A helical minibinder against a bacterial EthD domain-containing protein

The starting design is a 68-residue minibinder that lays two helices against a helical surface of its target, a bacterial EthD domain-containing protein. All structures and outcomes described here are computed predictions, plausible but untested by experiment.

Target sequence: MIKTIGLLARKPGWTHEQFMTHWVEVHAPLAHAVPGLRRYVQNHIAAERTRTDIAALALEIDGIAELWFDDRAALEAAARTPEMQALHADGAKFIGRIRSYVVEEKTIVG

Starting binder sequence: SEYMSDEELERWFKSMKEGFEYMLEFLRENAGKNPKFAKAAKRIEGLLEAKKKRFEELKKEREERRKQ

In silico complex, binder last:
């Protein structure tokens, strides 16, 4: 199984609360239609934590999206679907900046 | 799912249905640009019908469990 992590920042003019509301109430339901999407998790950021020994990254985000697919081929196939295009078109209404990563999970404790 | 109240389950289904309807609006609006969108709209229509059917089955299963 393979996973993507998206770091999402709201569009200028949106509040964090407006972003979170649209994301869960309007954007999230579209995910049910995406072919090959095995799991979708929205991480609604409530607070930032800091360390005194390591400087924070210069990064302002409102949410972290996690999407799981069977493998890289399933991810690429889903990316080409009209359903994913619809999800991305809605995303463009409230997301101003995004950085996305393909990751492999290594479970250490759990 | 298994620890959702009947009210929570109804709200979840309503939200999912609204998401499918929004998806269909987008796909139908774009169907003229590429036949893939028209095909996807038909697929999504069928999937929504299947989810409606599964939702009714789930409600019946919960009712049956309460009788035991």
């Amino acid at each position: 199984m393979i996973k993507t992590i998206g770091l999402l920042a709201r569009k200028p003019g949106w509040t964090h609360e407006q972003f979170m509301t649209h994301w869960v109430e309007v954007h999230a339901p579209l995910a049910h239609a995406v072919p090959g999407l095995r799991r979708y998790v929205q991480n609604h950021i409530a607070a930032e934590r800091t360390r005194t020994d390591i400087a924070a990254l210069a990064l302002e985000i409102d949410g972290i999206a996690e999407l799981w697919f069977d493998d890289r081929a399933a991810l690429e196939a889903a990316a080409r679907t009209p359903e994913m295009q619809a999800l991305h078109a809605d995303g463009a209404k409230f997301i101003g900046r995004i950085r996305s990563y393909v990751v492999e999970e290594k479970t250490i404790v759990g | 799912s298994e620890y959702m109240s009947d009210e929570e389950l109804e709200r979840w289904f309503k939200s999912m249905k609204e998401g499918f309807e929004y998806m269909l609006e987008f796909l139908r609006e774009n169907a003229g640009k590429n036949p893939k969108f028209a095909k996807a709209a038909k697929r999504i229509e069928g999937l929504l019908e299947a989810k409606k059917k599964r939702f009714e089955e789930l409600k019946k299963e919960r009712e049956e469990r309460r009788k035991q």

On the binder's first helix, Trp12, Met16 and Phe20 gather around target His32. Further along, Tyr22 hydrogen-bonds to target Asp90 and Lys93, while Met23 and Phe26 cover a largely nonpolar patch that includes target Leu30, Ala33, Ala86 and Ala89. Binder Leu27 joins Lys36, Phe37 and Ala40 of the second helix around target Pro82, and binder Arg43 pairs with target Glu83. Each variant is made from, and compared with, the baseline, meaning the best design so far. Mutations are always in the binder.

The first variant is Ala40Leu/Arg43Leu, which replaces a small side chain resting on target Pro82 and the arginine that forms a salt bridge with target Glu83. Predicted binding is much weaker, and the binder cannot be placed reliably on the target. Leucine cannot pair with a carboxylate and may be too bulky at position 40, so either mutation could be responsible.

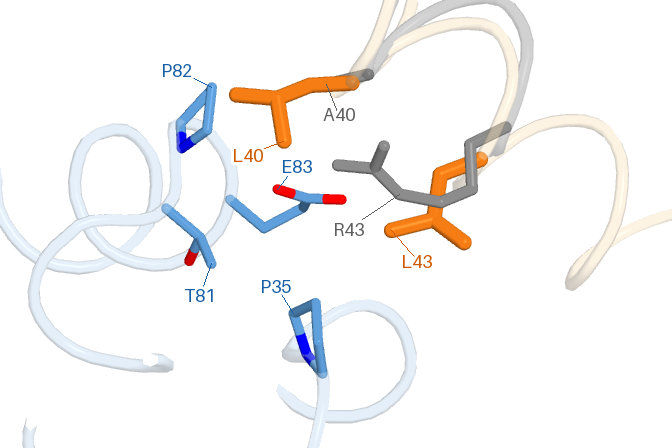
Ala40Leu/Arg43Leu overlaid on the baseline pose near target Pro35, Thr81, Pro82 and Glu83, with old side chains gray, new ones orange and target residues blue. Only one of the repeated predictions is pictured each time, with dashes for its possible hydrogen bonds; the description keeps to bonds found in a majority of the models.

Ser15Trp puts a large aromatic side chain where serine only grazes target Pro29. The mutation is expected to reduce affinity sharply. No dependable complex emerges, but a reasonable inference is that the first helix runs too close to the target here to leave room for an indole ring.

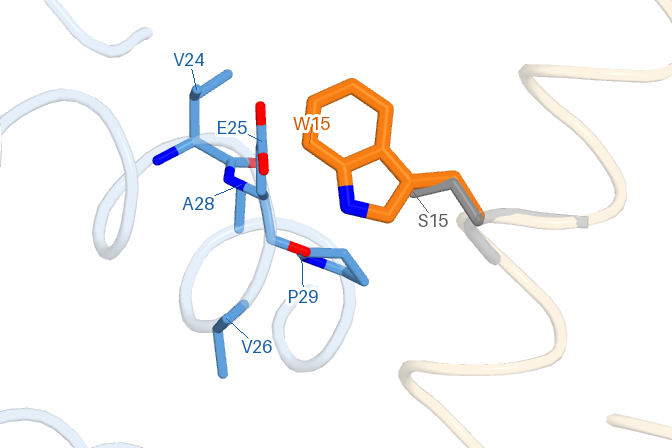
Ser15Trp overlaid on the baseline pose, with target Val24, Glu25, Val26, Ala28 and Pro29.

In Leu27Glu/Phe37Met, both original residues lie against target Pro82. The pair is predicted to be severely damaging and leaves the binding mode uncertain. A proline ring offers a nonpolar face, which probably suits leucine and a flat phenyl ring better than a charged glutamate and a flexible methionine.

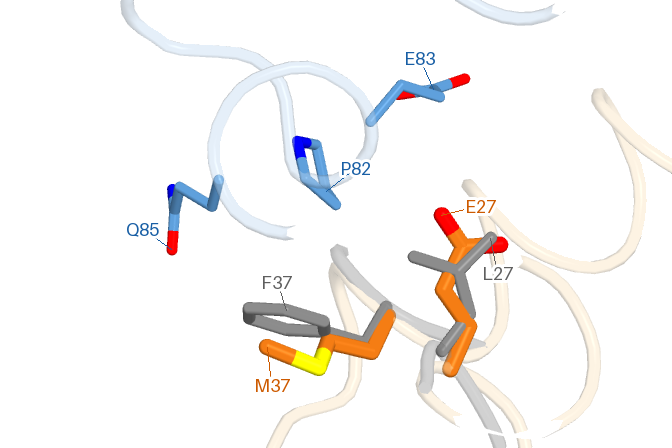
Leu27Glu/Phe37Met overlaid on the baseline pose, beside target Pro82, Glu83 and Gln85.

Lys36Met/Phe37Thr changes adjacent residues of the second helix, both touching target Pro82. Predicted binding is far weaker, with no well-defined arrangement of the two proteins. Threonine offers less surface than phenylalanine and is less suited to a helix, although the loss of the lysine may also matter.

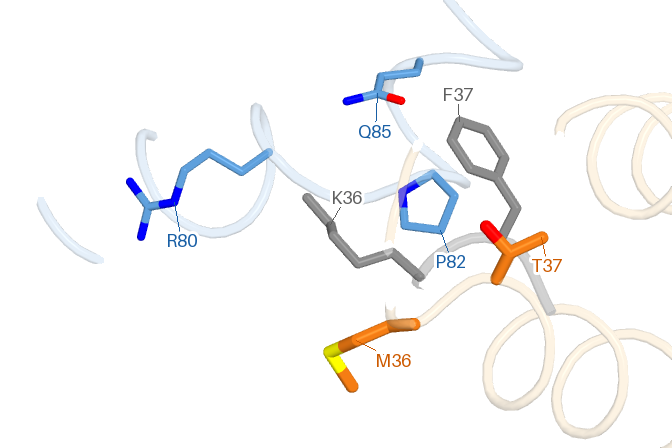
Lys36Met/Phe37Thr with target Arg80, Pro82 and Gln85.

Gly19Ser/Ala40Met enlarges two small residues: the glycine brushes target Pro29 and Leu30, and the alanine sits on target Pro82. This variant is expected to reduce affinity, and its contacts cannot be assigned with confidence. Small side chains let helices approach closely, so added bulk at either site may hold the binder away.

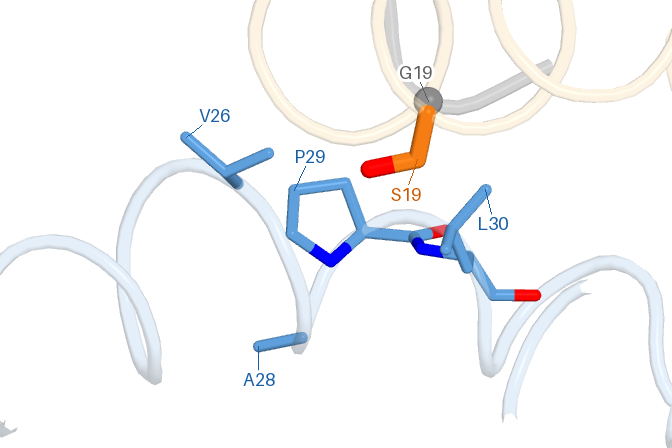
Gly19Ser overlaid on the baseline pose, near target Val26, Ala28, Pro29 and Leu30.

Phe26Val/Lys36Glu removes a ring spanning target Gln85, Ala86 and Ala89 and reverses the charge of a side chain touching target Pro82. The combination is predicted to be highly damaging. It yields no trustworthy structure to explain why, though less nonpolar surface and a new negative charge in the region of target Glu83 are both possible causes.

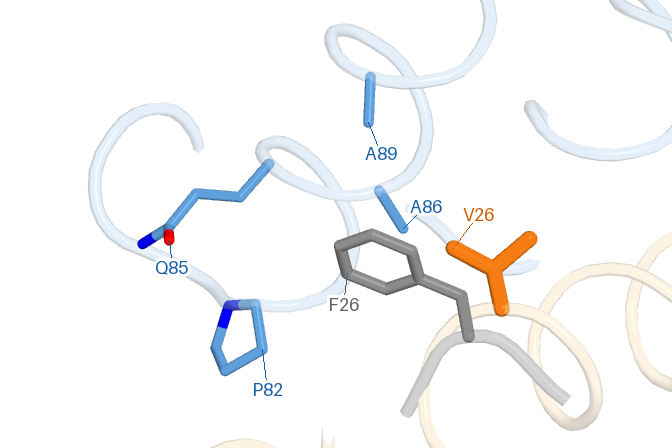
Phe26Val with target Pro82, Gln85, Ala86 and Ala89.

Tyr22Phe deletes the hydroxyl of a tyrosine that contacts target Val26, Leu30 and Asp90 and hydrogen-bonds to target Asp90 and Lys93. Predicted binding is much stronger, and the variant becomes the baseline. Phe22 lies against target Ala89, Asp90 and Lys93, and the whole binder shifts. Its Trp12, Met16 and Phe20 leave target His32, while target Glu25 gains a salt bridge from binder Arg11, a hydrogen bond from Ser15 and packing from Trp12. Hydrogen bonds to exposed charges must compete with water and often contribute little. Giving them up here may free the ring, and the helix with it, to settle into a better fit.

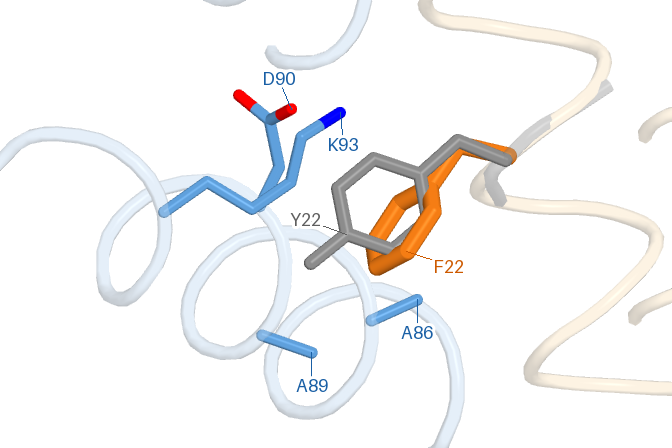
Tyr22Phe, with the old binder overlaid on the new pose, beside target Ala86, Ala89, Asp90 and Lys93.

With Phe22 in place, Phe26Val/Phe37Tyr alters the ring covering target Gln85, Ala86 and Ala89 and the ring on target Pro82. The pair is expected to reduce affinity greatly. Binder Val26 reaches only target Ala86, while Tyr37 stays on the proline and adds a hydrogen bond to target Gln85. Elsewhere, binder Lys36 closes on target Pro82 and binder Glu18 parts from target Val26. The new hydrogen bond apparently fails to offset the lost packing or the cost of accommodating a hydroxyl.

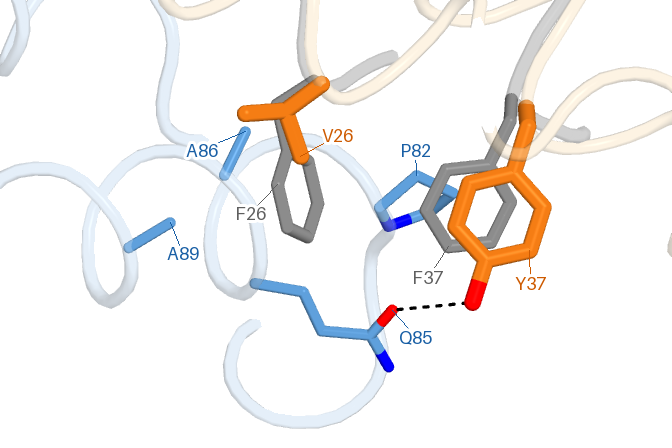
Phe26Val/Phe37Tyr with target Pro82, Gln85, Ala86 and Ala89.

Lys36Phe replaces a lysine that, in this baseline, only skims target Pro82. Even alone, the mutation is predicted to be very damaging, and the binder finds no settled position. So slight a contact does not explain the result. Perhaps this site at the rim needs a flexible side chain that is comfortable in water.

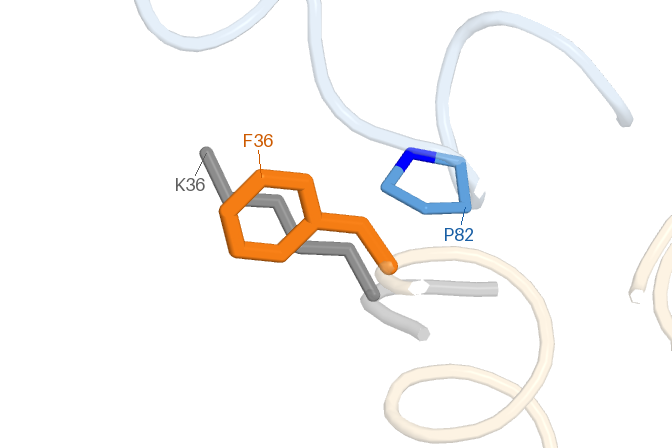
Lys36Phe beside target Pro82.

Met23Gln exchanges the methionine lying among target Leu30, Ala33 and Ala86 for a polar residue of similar length. Predicted binding is much weaker, without a credible bound structure. Since the size changes little, polarity is the likely cause: an amide would shed water to enter this patch and find no side chain there to hydrogen-bond with.

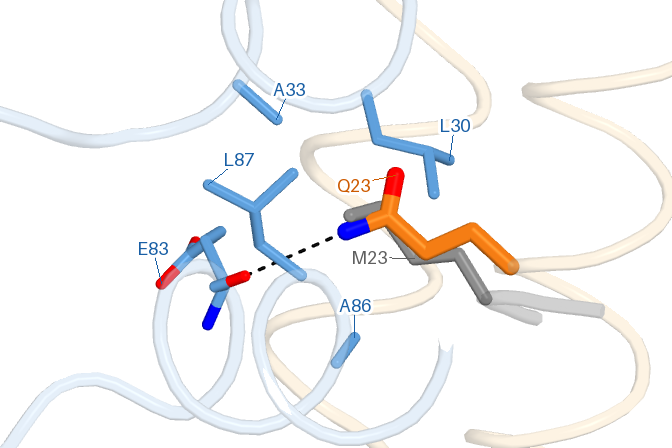
Met23Gln among target Leu30, Ala33, Glu83, Ala86 and Leu87.

Trp12Lys/Ser15Ala removes an indole resting on target Val24 and Glu25, along with the serine hydroxyl bonded to that glutamate. The pair is predicted to be tolerated, with essentially no change, and is not carried forward. Lys12 scarcely reaches target Glu25, while Ala15 still sits against it. This suggests that neither the tryptophan's packing nor the serine's hydrogen bond is essential.

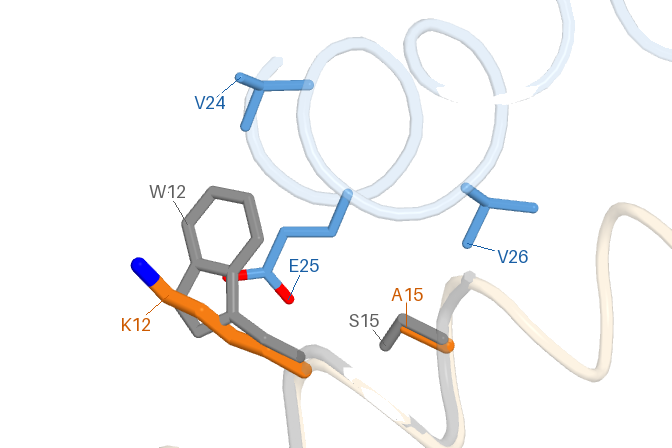
Trp12Lys/Ser15Ala with target Val24, Glu25 and Val26.

Met16Ile substitutes one hydrophobic residue for another where the binder meets target Pro29. It is expected to reduce affinity substantially, and the geometry of the complex becomes uncertain. Shape probably matters here, since isoleucine branches next to the backbone and lacks the reach and flexibility of methionine.

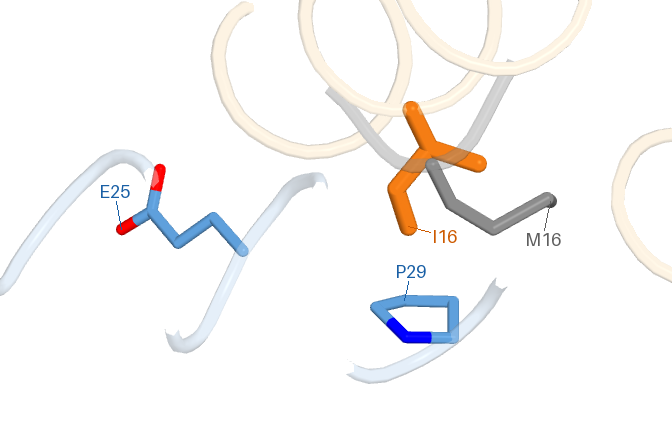
Met16Ile with target Glu25 and Pro29.

Phe22Glu/Phe37Asn puts polar residues in place of the ring on target Ala89, Asp90 and Lys93 and the ring on target Pro82. Predicted binding is far weaker, and no reliable contacts can be read. Both sites lose aromatic surface, and the glutamate may also be repelled by target Asp90 despite the nearby lysine.

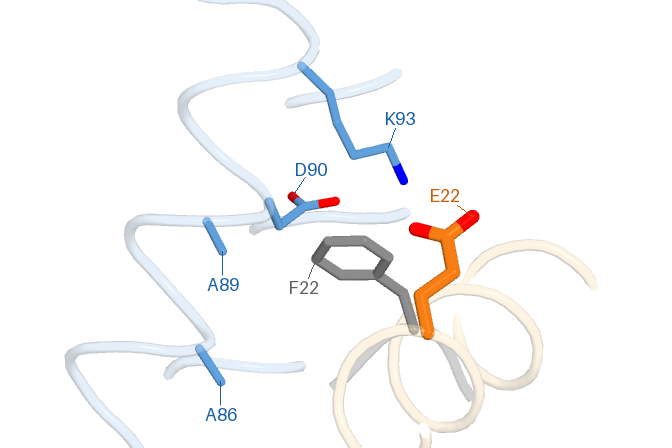
Phe22Glu overlaid on the baseline pose, with target Ala86, Ala89, Asp90 and Lys93.

Phe20Tyr/Phe37Leu adds a hydroxyl to the ring touching target Pro29 and Leu30 and makes the side chain on target Pro82 aliphatic. Together the mutations are predicted to be strongly damaging, leaving the binder's placement in doubt. The hydroxyl may be buried without a partner, or leucine may match the proline less well than an aromatic face does.

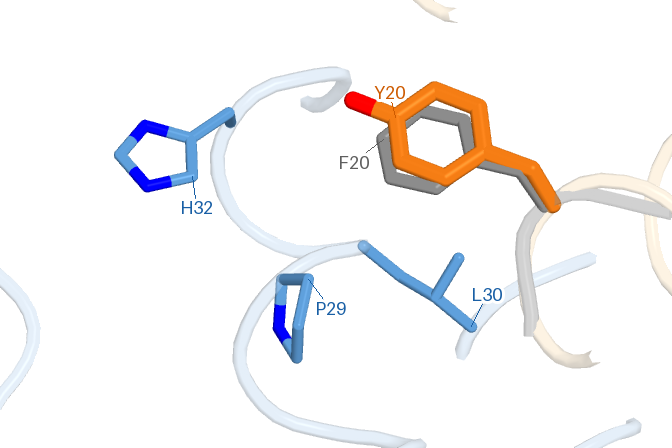
Phe20Tyr overlaid on the baseline pose, near target Pro29, Leu30 and His32.

Ser15Gly/Ile44Val trims the serine that hydrogen-bonds to target Glu25 and the isoleucine that contacts target Ala33. The variant is expected to enhance affinity, and both mutations join Phe22 in the baseline. The new residues touch the target only lightly, Gly15 at its Glu25 and Val26, and Val44 at its Ala33 and Glu83. Binder Trp12 loses its packing against target Glu25, but the backbone of binder Met16 now hydrogen-bonds to that glutamate's backbone. Binder Lys36 also meets target Pro82, and binder Lys51 meets target His32. The smaller residues may permit a closer approach, though their separate contributions are unknown.

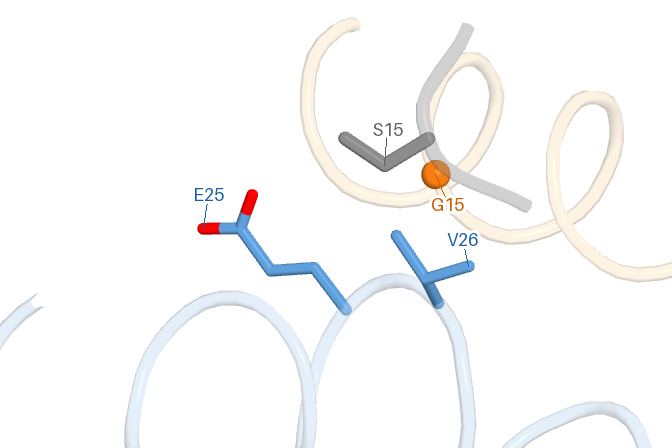
Ser15Gly beside target Glu25 and Val26.

Trp12Arg/Phe26Val replaces a tryptophan now at the fringe of target Glu25 and the phenylalanine over target Gln85, Ala86 and Ala89. The pair is predicted to be advantageous and is carried forward. Arg12 only brushes target Val24 and Glu25, binder Val26 contacts just target Ala86, and binder Lys36 loses its hold on target Pro82. These contacts do not account for the gain, although longer-range attraction between the arginine and target Glu25 might help. Phe26Val also appears in two variants with much weaker predicted binding, so its partner mutations or the surrounding sequence probably decide the outcome.

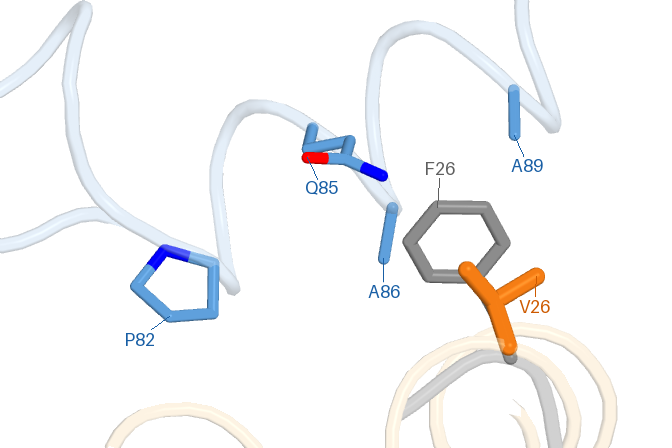
Phe26Val with target Pro82, Gln85, Ala86 and Ala89.

The best design overall is Trp12Arg/Ser15Gly/Tyr22Phe/Phe26Val/Ile44Val. Its interface is modelled with confidence, and its predicted binding is much stronger than that of the starting design.

Final binder sequence: SEYMSDEELERRFKGMKEGFEFMLEVLRENAGKNPKFAKAAKRVEGLLEAKKKRFEELKKEREERRKQ

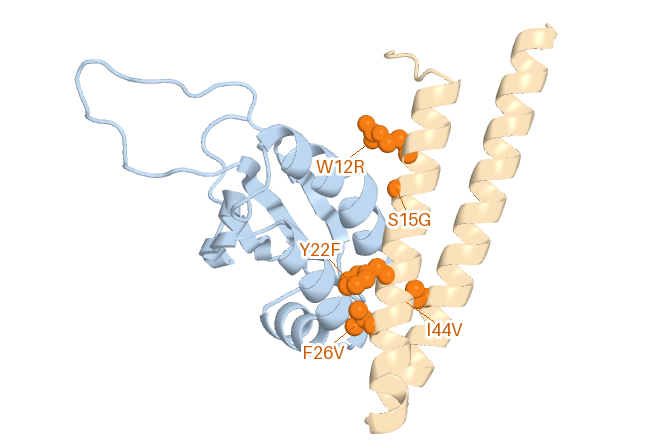
The final complex, with the target pale blue, the binder pale orange and side chains that differ from the start as orange spheres.

Against this target, the predictions favor a closely fitted nonpolar core. On the binder's first helix, this means phenylalanine in preference to tyrosine at position 22, against target Ala89, Asp90 and Lys93, and methionine at 23, in the patch around target Leu30, Ala33 and Ala86. An unbranched Met16 covers target Pro29, with binder Phe20 alongside. Target Pro82 is best enclosed by binder Leu27, Phe37 and a small Ala40. Every variant that replaces Phe37 has much weaker predicted binding, although each carries a second mutation. Around the core, binder Arg11 and Arg43 form salt bridges with target Glu25 and Glu83, respectively.

The predictions also favor a small residue at binder position 15 and, less certainly, at 19, while positions 12, 26 and 44 can give up nonpolar bulk in suitable combinations. They argue against a polar amide at 23, branching near the backbone at 16 and a large aromatic ring at 15 or 36. Side-chain hydrogen bonds appear to matter less on this surface than the fit of the helices as a whole.